User: Which surface does this nanobody cover on its target, an antitoxin Xre/MbcA/ParS toxin-binding domain-containing protein from Deinococcus radiomollis?

Target: MTAELPPPDAQFEELLRFLRQLATEVLGDAEAARLWLRTPLPGLDSQAPIDLLDSRAGFDRVRNSLLRQAKGMY

Starting nanobody: EVQLQASGGGLVQPGGSLRLSCAASGIAIRDSLMSWYRQAPGKQREVVATIGRRGSTSYQDSVEGRFTISRDMAKNTVYLQMNSLKPEDTAVYFCNAIDLEDDFNTYWGQGTQVTVSS

The two are predicted to dock like this:
Amino acid sequence: MTAELPPPDAQFEELLRFLRQLATEVLGDAEAARLWLRTPLPGLDSQAPIDLLDSRAGFDRVRNSLLRQAKGMY
Amino acid sequence: EVQLQASGGGLVQPGGSLRLSCAASGIAIRDSLMSWYRQAPGKQREVVATIGRRGSTSYQDSVEGRFTISRDMAKNTVYLQMNSLKPEDTAVYFCNAIDLEDDFNTYWGQGTQVTVSS
């Protein structure tokens, strides 16, 4: 498993902690991650990533958006 | 010091209801992702219900329509109303908080036993 993929049996809270760490890694530091999580994104229907983290479906959307940003795809 | 004080568990007959409460101190629930988890004997802990920053909710499929997560910002407390309880709902229930303002630091309450038995 790459650092970009949580284990298949990860608990929901573990997924969210993993996502927070991934955001710091992709964006360079904790403050950049904090800002990104609170910034409405066109790819998320103008919703801030942090507002989608109430479900596994929301987690998947945010993780995919973050990974697209890491690859230069917004 | 962050504390999550869960209460409201007990023994109930199938079809009955219980309301769990989780009173938080040391963090503000408005700035946290609040969830209820449960763990049945021999199983992994699993998320049952979550309430997000803006008050949106999500539920495990097996409890949707029967359980309701809610919160009272003035009391800094989150609730789980459990209706139409079934024996498969028997588990230890845990309150969980993820502090969205503190790098998703995570806190757990003590478990409260819910037993649904005829």

Expert: It covers a hydrophobic patch formed by target Leu16, Leu37, Ile50 and Leu53, bordered by basic Arg20, Arg34 and Arg38 and acidic Asp51 and Asp54. Numbering is sequential along each chain, with no antibody scheme. All structures and outcomes here are computed, and none is confirmed by experiment.

User: In CDR1, Leu33 rests on target Leu53 and Asp54; in CDR3, Ile98 meets target Glu13 and Leu16. Would you keep Leu33Phe with Ile98Val?

Expert: Drop it; predicted binding suffers. No reliable pose emerges, so contacts cannot explain why.

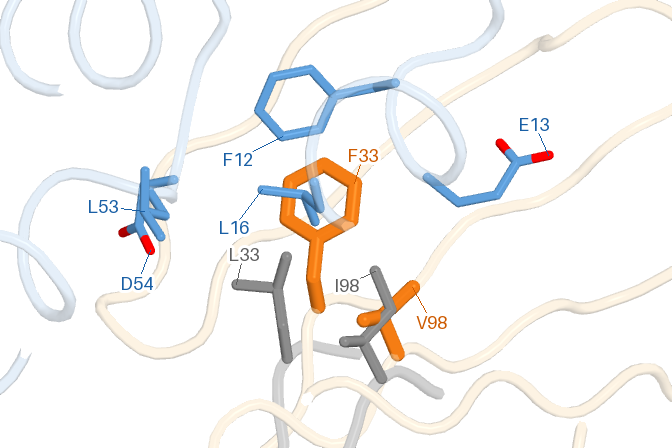
Leu33Phe and Ile98Val near target Glu13, Leu16 and Leu53, with old side chains gray, new ones orange and target residues blue. Throughout, dashed lines are the polar contacts of just the one model drawn; the text follows the consensus of the predictions, so the two can differ.

User: In CDR2, Gly52 and Thr57 only graze target Asp54. Briefly: Gly52Leu with Thr57Ser, and binding?

Expert: Predicted to impair it badly. The binder's placement becomes uncertain; perhaps leucine needs more room than this glycine site offers.

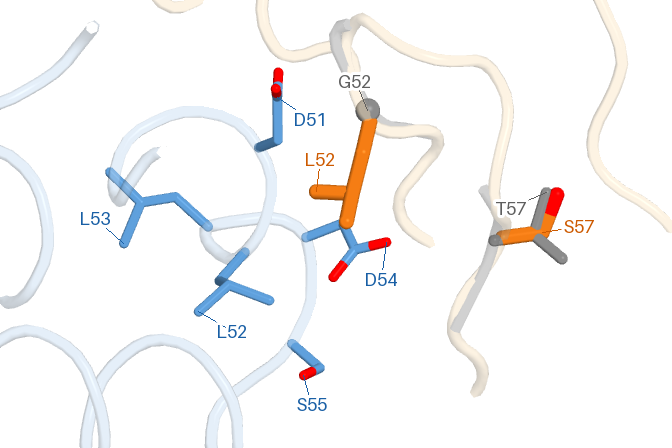
Gly52Leu and Thr57Ser near target Asp51 and Asp54.

User: Arg53 touches target Ile50 and salt-bridges to Asp51, while Ser56 hydrogen-bonds to target Asp54. Does Arg53Asn with Ser56Arg weaken or strengthen the association?

Expert: Weakens it, in the prediction, leaving no dependable pose. Removing the positive charge beside target Asp51 is a plausible cause.

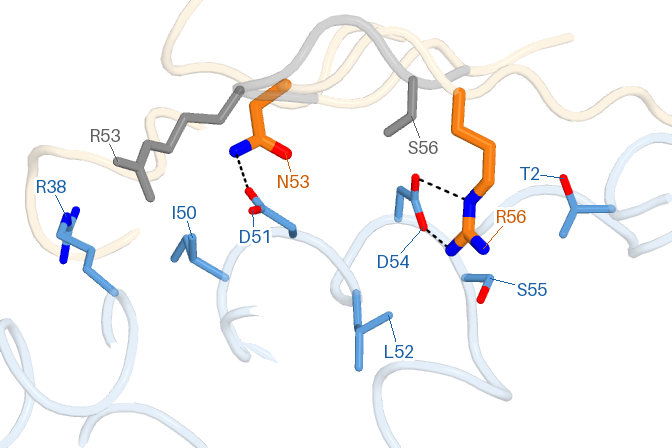
Arg53Asn and Ser56Arg near target Ile50, Asp51 and Asp54.

User: Ser56 has that same hydrogen bond, and Leu100 touches target Ile50 while its backbone bonds to target Arg38. True or false: Ser56Lys with Leu100Phe would cost some binding.

Expert: False; it gains predicted binding, and both swaps enter the baseline. Phe100 keeps the backbone bond and spans target Leu16, Ile50 and Leu53, while Lys56 lies against target Asp54. The pose shifts: framework Val47 reaches target Pro7 and Pro8, and binder Tyr37 leaves target Glu13. The ring probably covers the hydrophobic patch more fully, and lysine suits the acidic edge, but the credit cannot be divided.

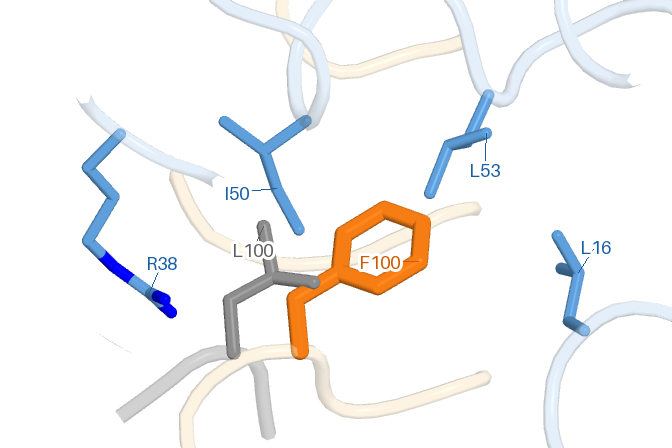
Leu100Phe near target Leu16, Arg38, Ile50 and Leu53.

User: Arg54 now hydrogen-bonds to target Gln47 and the Asp51 backbone, touches target Leu52 and pairs with target Asp54. Glu101 salt-bridges to target Arg34 and Arg38. Is Arg54Tyr with Glu101Ser worth it?

Expert: Probably not; binding is predicted to fall sharply, with no settled pose. Both swaps remove charges that complement the target, which may explain it.

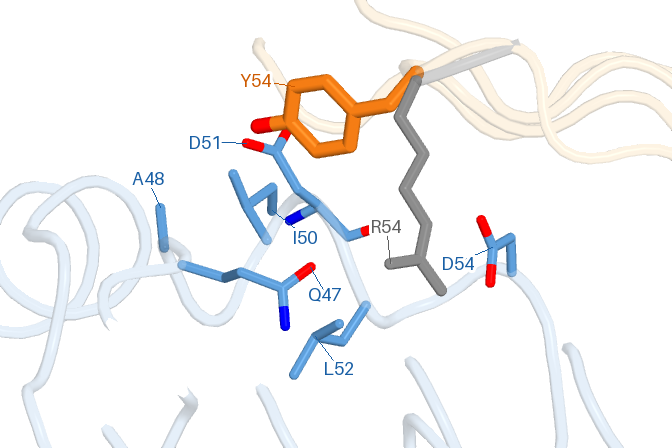
Arg54Tyr near target Gln47, Asp51 and Asp54.

User: Phe100 and Phe104 share target Leu16, Ile50 and Leu53, and Phe104 also reaches target Arg20 and Leu37. Keep or drop Phe100Tyr with Phe104Trp?

Expert: Drop it; predicted binding suffers greatly. The pose is unreliable, but two larger, more polar rings may fit this patch poorly.

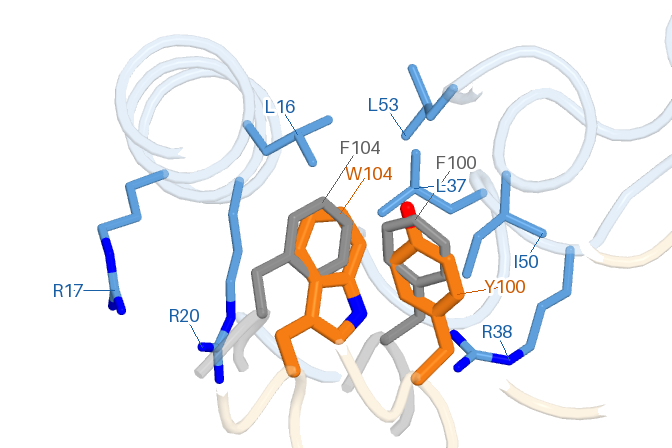
Phe100Tyr and Phe104Trp near target Leu16, Leu37 and Leu53.

User: Arg54 has its polar network around target Asp51 and Asp54, and Lys56 leans on the latter. Briefly: Arg54Ala with Lys56Ser?

Expert: It severely impairs modelled binding. In a shifted pose, the Ala54 backbone bonds to target Asp54, which Ser56 hardly reaches. Losing two positive charges beside this acidic edge may be too much.

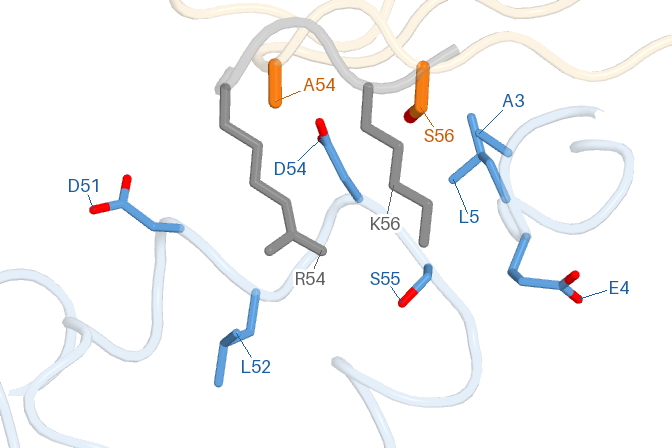
Arg54Ala and Lys56Ser near target Asp51 and Asp54.

User: Gly52 skims target Asp54, and Arg53 contacts target Ile50 and Asp51. Does Gly52Leu with Arg53Lys weaken or strengthen binding?

Expert: It is predicted to weaken it greatly, and no clear pose forms. Lysine preserves the charge, so crowding by leucine is again a suspect.

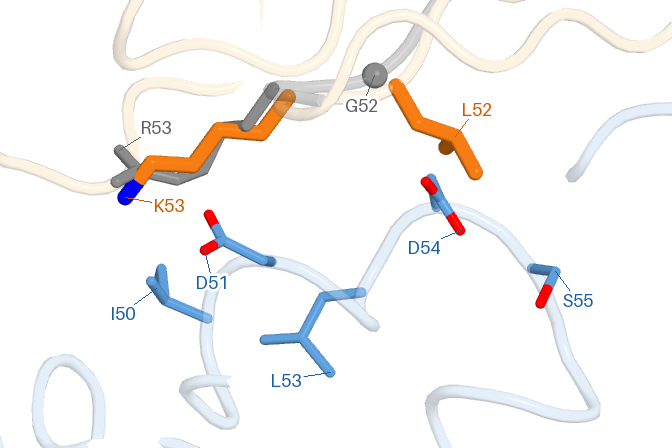
Gly52Leu and Arg53Lys near target Ile50, Asp51 and Asp54.

User: Tyr59 brushes target Pro6 and Pro7, and Phe100 sits on the hydrophobic patch. True or false: Tyr59Lys with Phe100Tyr would cost binding.

Expert: True, predicted binding is lost. Lys59 makes no lasting contact. Tyr100 keeps the ring's contacts and adds a hydrogen bond to the target Leu53 backbone, but binder Arg54 loses its salt bridge. The new bond may not repay the cost of taking a hydroxyl out of water.

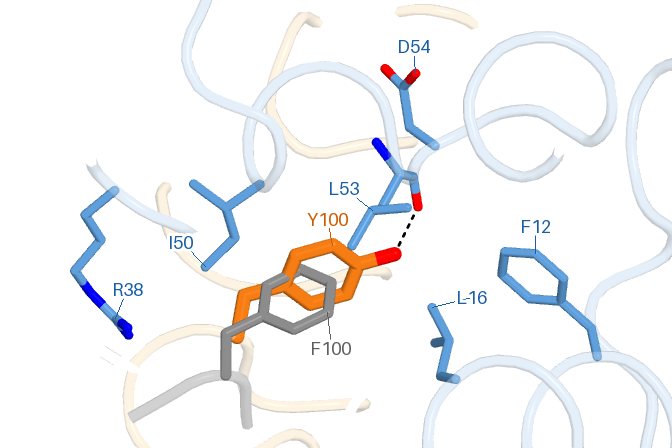
Phe100Tyr near target Leu16, Ile50 and Leu53.

User: Asp103 salt-bridges to target Arg20, beside the patch under Phe100. I'm thinking about Phe100Tyr with Asp103Ser. Worth it?

Expert: Probably not; a steep fall is predicted, without a trustworthy pose. This fares worse than the previous Tyr100 trial, hinting that the salt bridge matters.

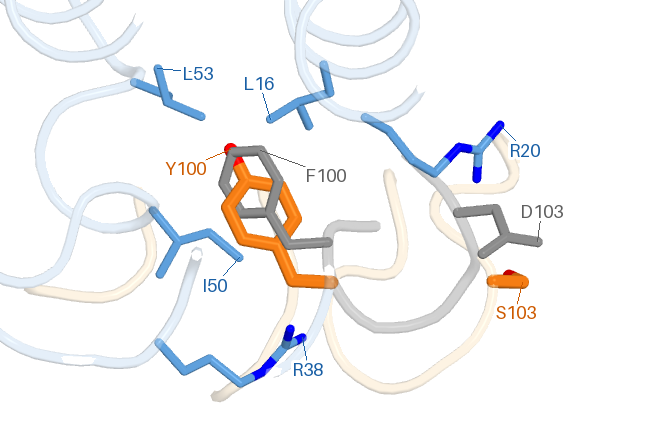
Phe100Tyr and Asp103Ser near target Arg20, Ile50 and Leu53.

User: Leu33 now touches target Phe12 and Asp54, and Tyr59 grazes target Pro6 and Pro7. Would you keep Leu33Val with Tyr59Glu?

Expert: Drop it; computed binding suffers heavily. The placement is too uncertain for contacts to supply a reason.

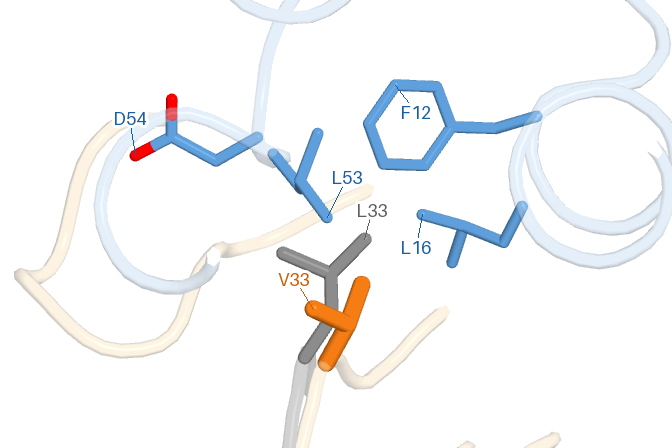
Leu33Val near target Phe12 and Asp54.

User: Thr50 rests on target Pro8, while Thr57 has no stable partner. Briefly: Thr50Asp with Thr57Val?

Expert: It greatly impairs predicted binding and leaves the pose unresolved. A new negative charge may be unwelcome in CDR2, which faces the target's acidic edge.

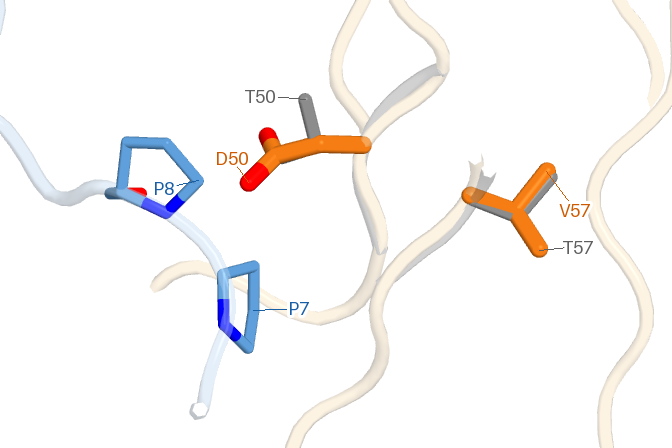
Thr50Asp and Thr57Val near target Pro7 and Pro8.

User: Leu33 meets target Phe12 and Asp54, and Phe100 covers target Leu16, Ile50 and Leu53. Does Leu33Ile with Phe100Asn weaken or strengthen the association?

Expert: Weakens it sharply, by prediction, with no convincing pose. Small, polar asparagine is probably a poor substitute for a ring on hydrophobic side chains.

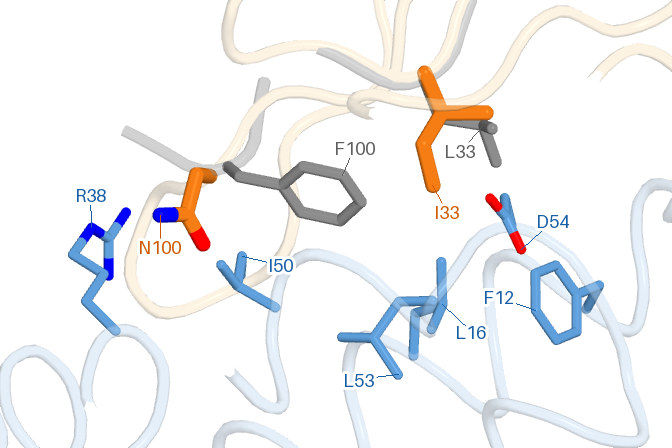
Leu33Ile and Phe100Asn near target Phe12, Ile50 and Leu53.

User: Arg54 engages target Gln47, Asp51, Leu52 and Asp54, and Ile98 touches target Glu13 and Leu16. True or false: Arg54Ala with Ile98Val would cost binding.

Expert: False; a gain is predicted, and both swaps join the baseline. Ala54 sits against target Asp51 and Val98 against target Glu13, which gains a hydrogen bond from binder Tyr37. Yet Phe100 leaves target Leu16, and binder Arg53 nears the like-charged target Arg38, so contacts explain the gain only partly. Each swap also appears in an earlier losing pair, which suggests that their partners matter: Ala54 may be acceptable while Lys56 remains.

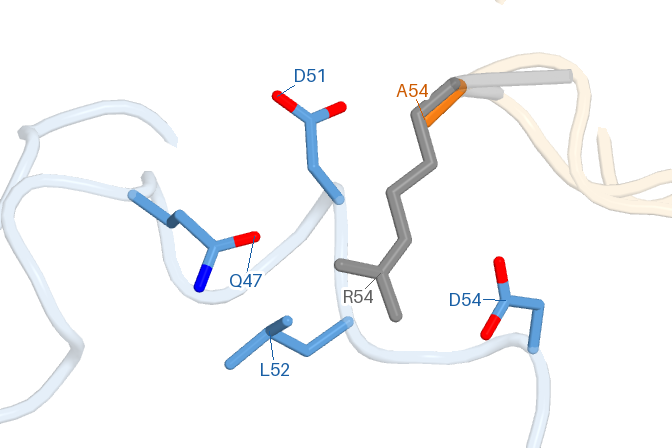
Arg54Ala near target Gln47, Asp51, Leu52 and Asp54.

User: Lys56 now salt-bridges to target Asp54, as Asp103 does to target Arg20. Is Lys56Ser with Asp103Asn worth it?

Expert: Probably not; binding is expected to fall a long way. Ser56 and Asn103 hydrogen-bond to the same partners, suggesting that charge itself matters at one or both sites.

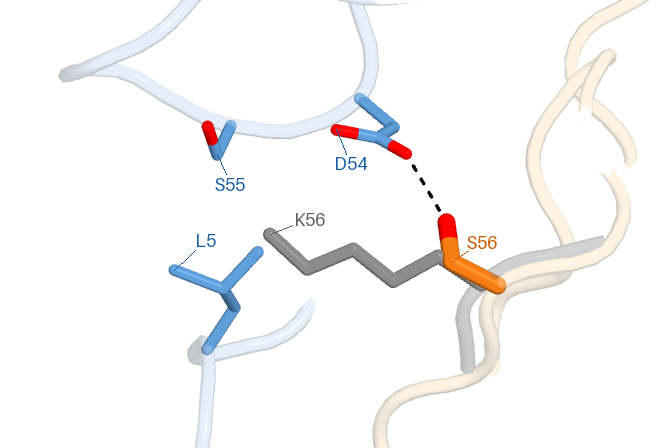
Lys56Ser near target Leu5, Asp54 and Ser55.

User: Gly52 still skims target Asp54; Phe100 covers target Ile50 and Leu53, its backbone bonded to target Arg38. Keep or drop Gly52Asn with Phe100His?

Expert: Drop it; modelled binding suffers badly. Asn52 bonds to the target Asp51 backbone, but the pose shifts, His100 lacks the contact with target Leu53, and binder Tyr37 loses its bonds to target Ala10 and Glu13. The added polar contact apparently cannot offset the disturbed fit.

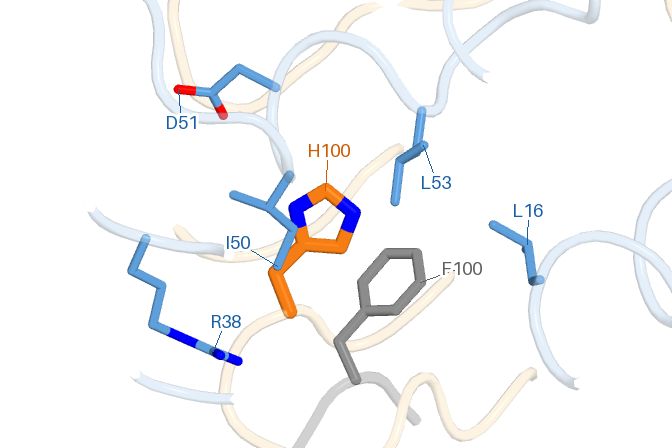
Phe100His near target Arg38, Ile50 and Leu53.

User: Gly52 lies by target Asp54, and Phe104 nestles among target Leu16, Arg17, Arg20, Leu37, Ile50 and Leu53. Does Gly52Arg with Phe104Trp weaken or strengthen binding?

Expert: Weakens it greatly, as computed, and the pose is doubtful. Either site may lack room for the added bulk.

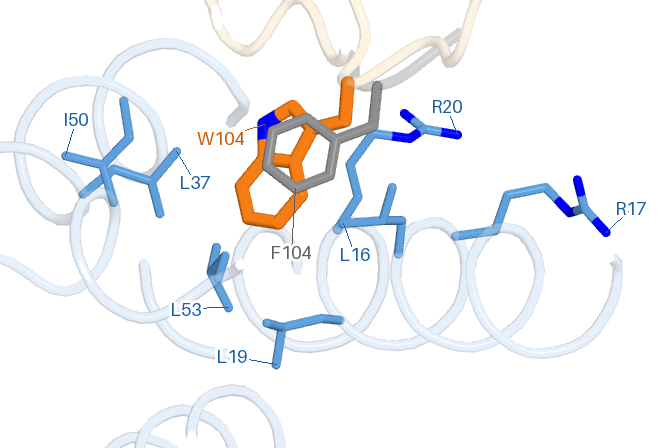
Phe104Trp near target Leu16, Arg20, Leu37 and Leu53.

User: Ser58 touches target Pro7, and Phe100 lies on target Ile50 and Leu53. True or false: Ser58Ala with Phe100Leu would cost binding.

Expert: True, a large loss is predicted, with no secure pose. Returning to leucine probably covers less of the patch, though Ala58 may contribute.

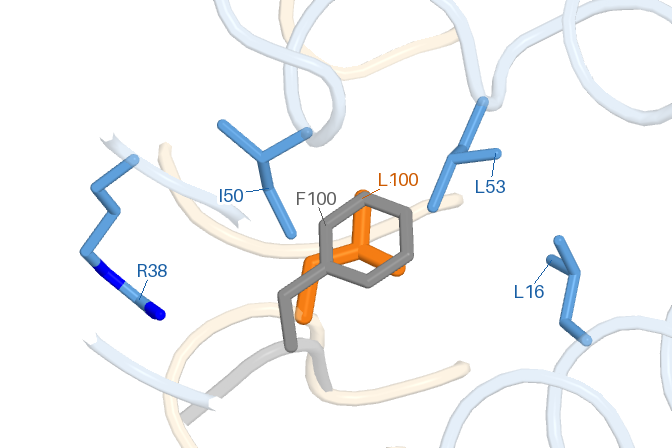
Phe100Leu near target Leu16, Ile50 and Leu53.

User: Which design is best overall?

Expert: The baseline carrying Arg54Ala, Ser56Lys, Ile98Val and Leu100Phe. Its predicted binding is far better than the starting design's, though confidence in the interface is moderate.

Final nanobody: EVQLQASGGGLVQPGGSLRLSCAASGIAIRDSLMSWYRQAPGKQREVVATIGRAGKTSYQDSVEGRFTISRDMAKNTVYLQMNSLKPEDTAVYFCNAVDFEDDFNTYWGQGTQVTVSS

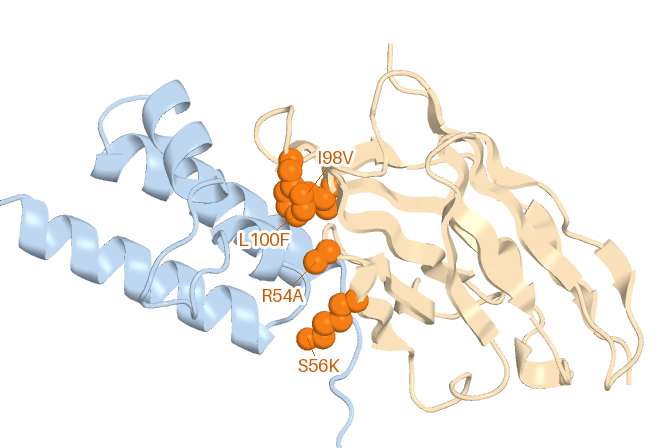
The whole final complex, with the target pale blue, the binder pale orange and side chains that differ from the start as orange spheres.

User: What does this target want from a binder?

Expert: The predictions favor a hydrophobic center flanked by matching charges. In CDR3, Phe100 and Phe104 cover the patch around target Ile50 and Leu53, while acidic Glu101 and Asp103 pair with the target's arginines. In CDR2, basic Arg53 and Lys56 meet target Asp51 and Asp54. Smaller side chains serve at binder positions 54 and 98, and framework Tyr37 and Val47 extend the interface along target Pro7 to Glu13.

The predictions argue against enlarging Gly52, putting polar or differently sized residues in place of those phenylalanines, or neutralizing the flanking charges. Since every trial pairs two swaps, each preference at a single position remains an inference.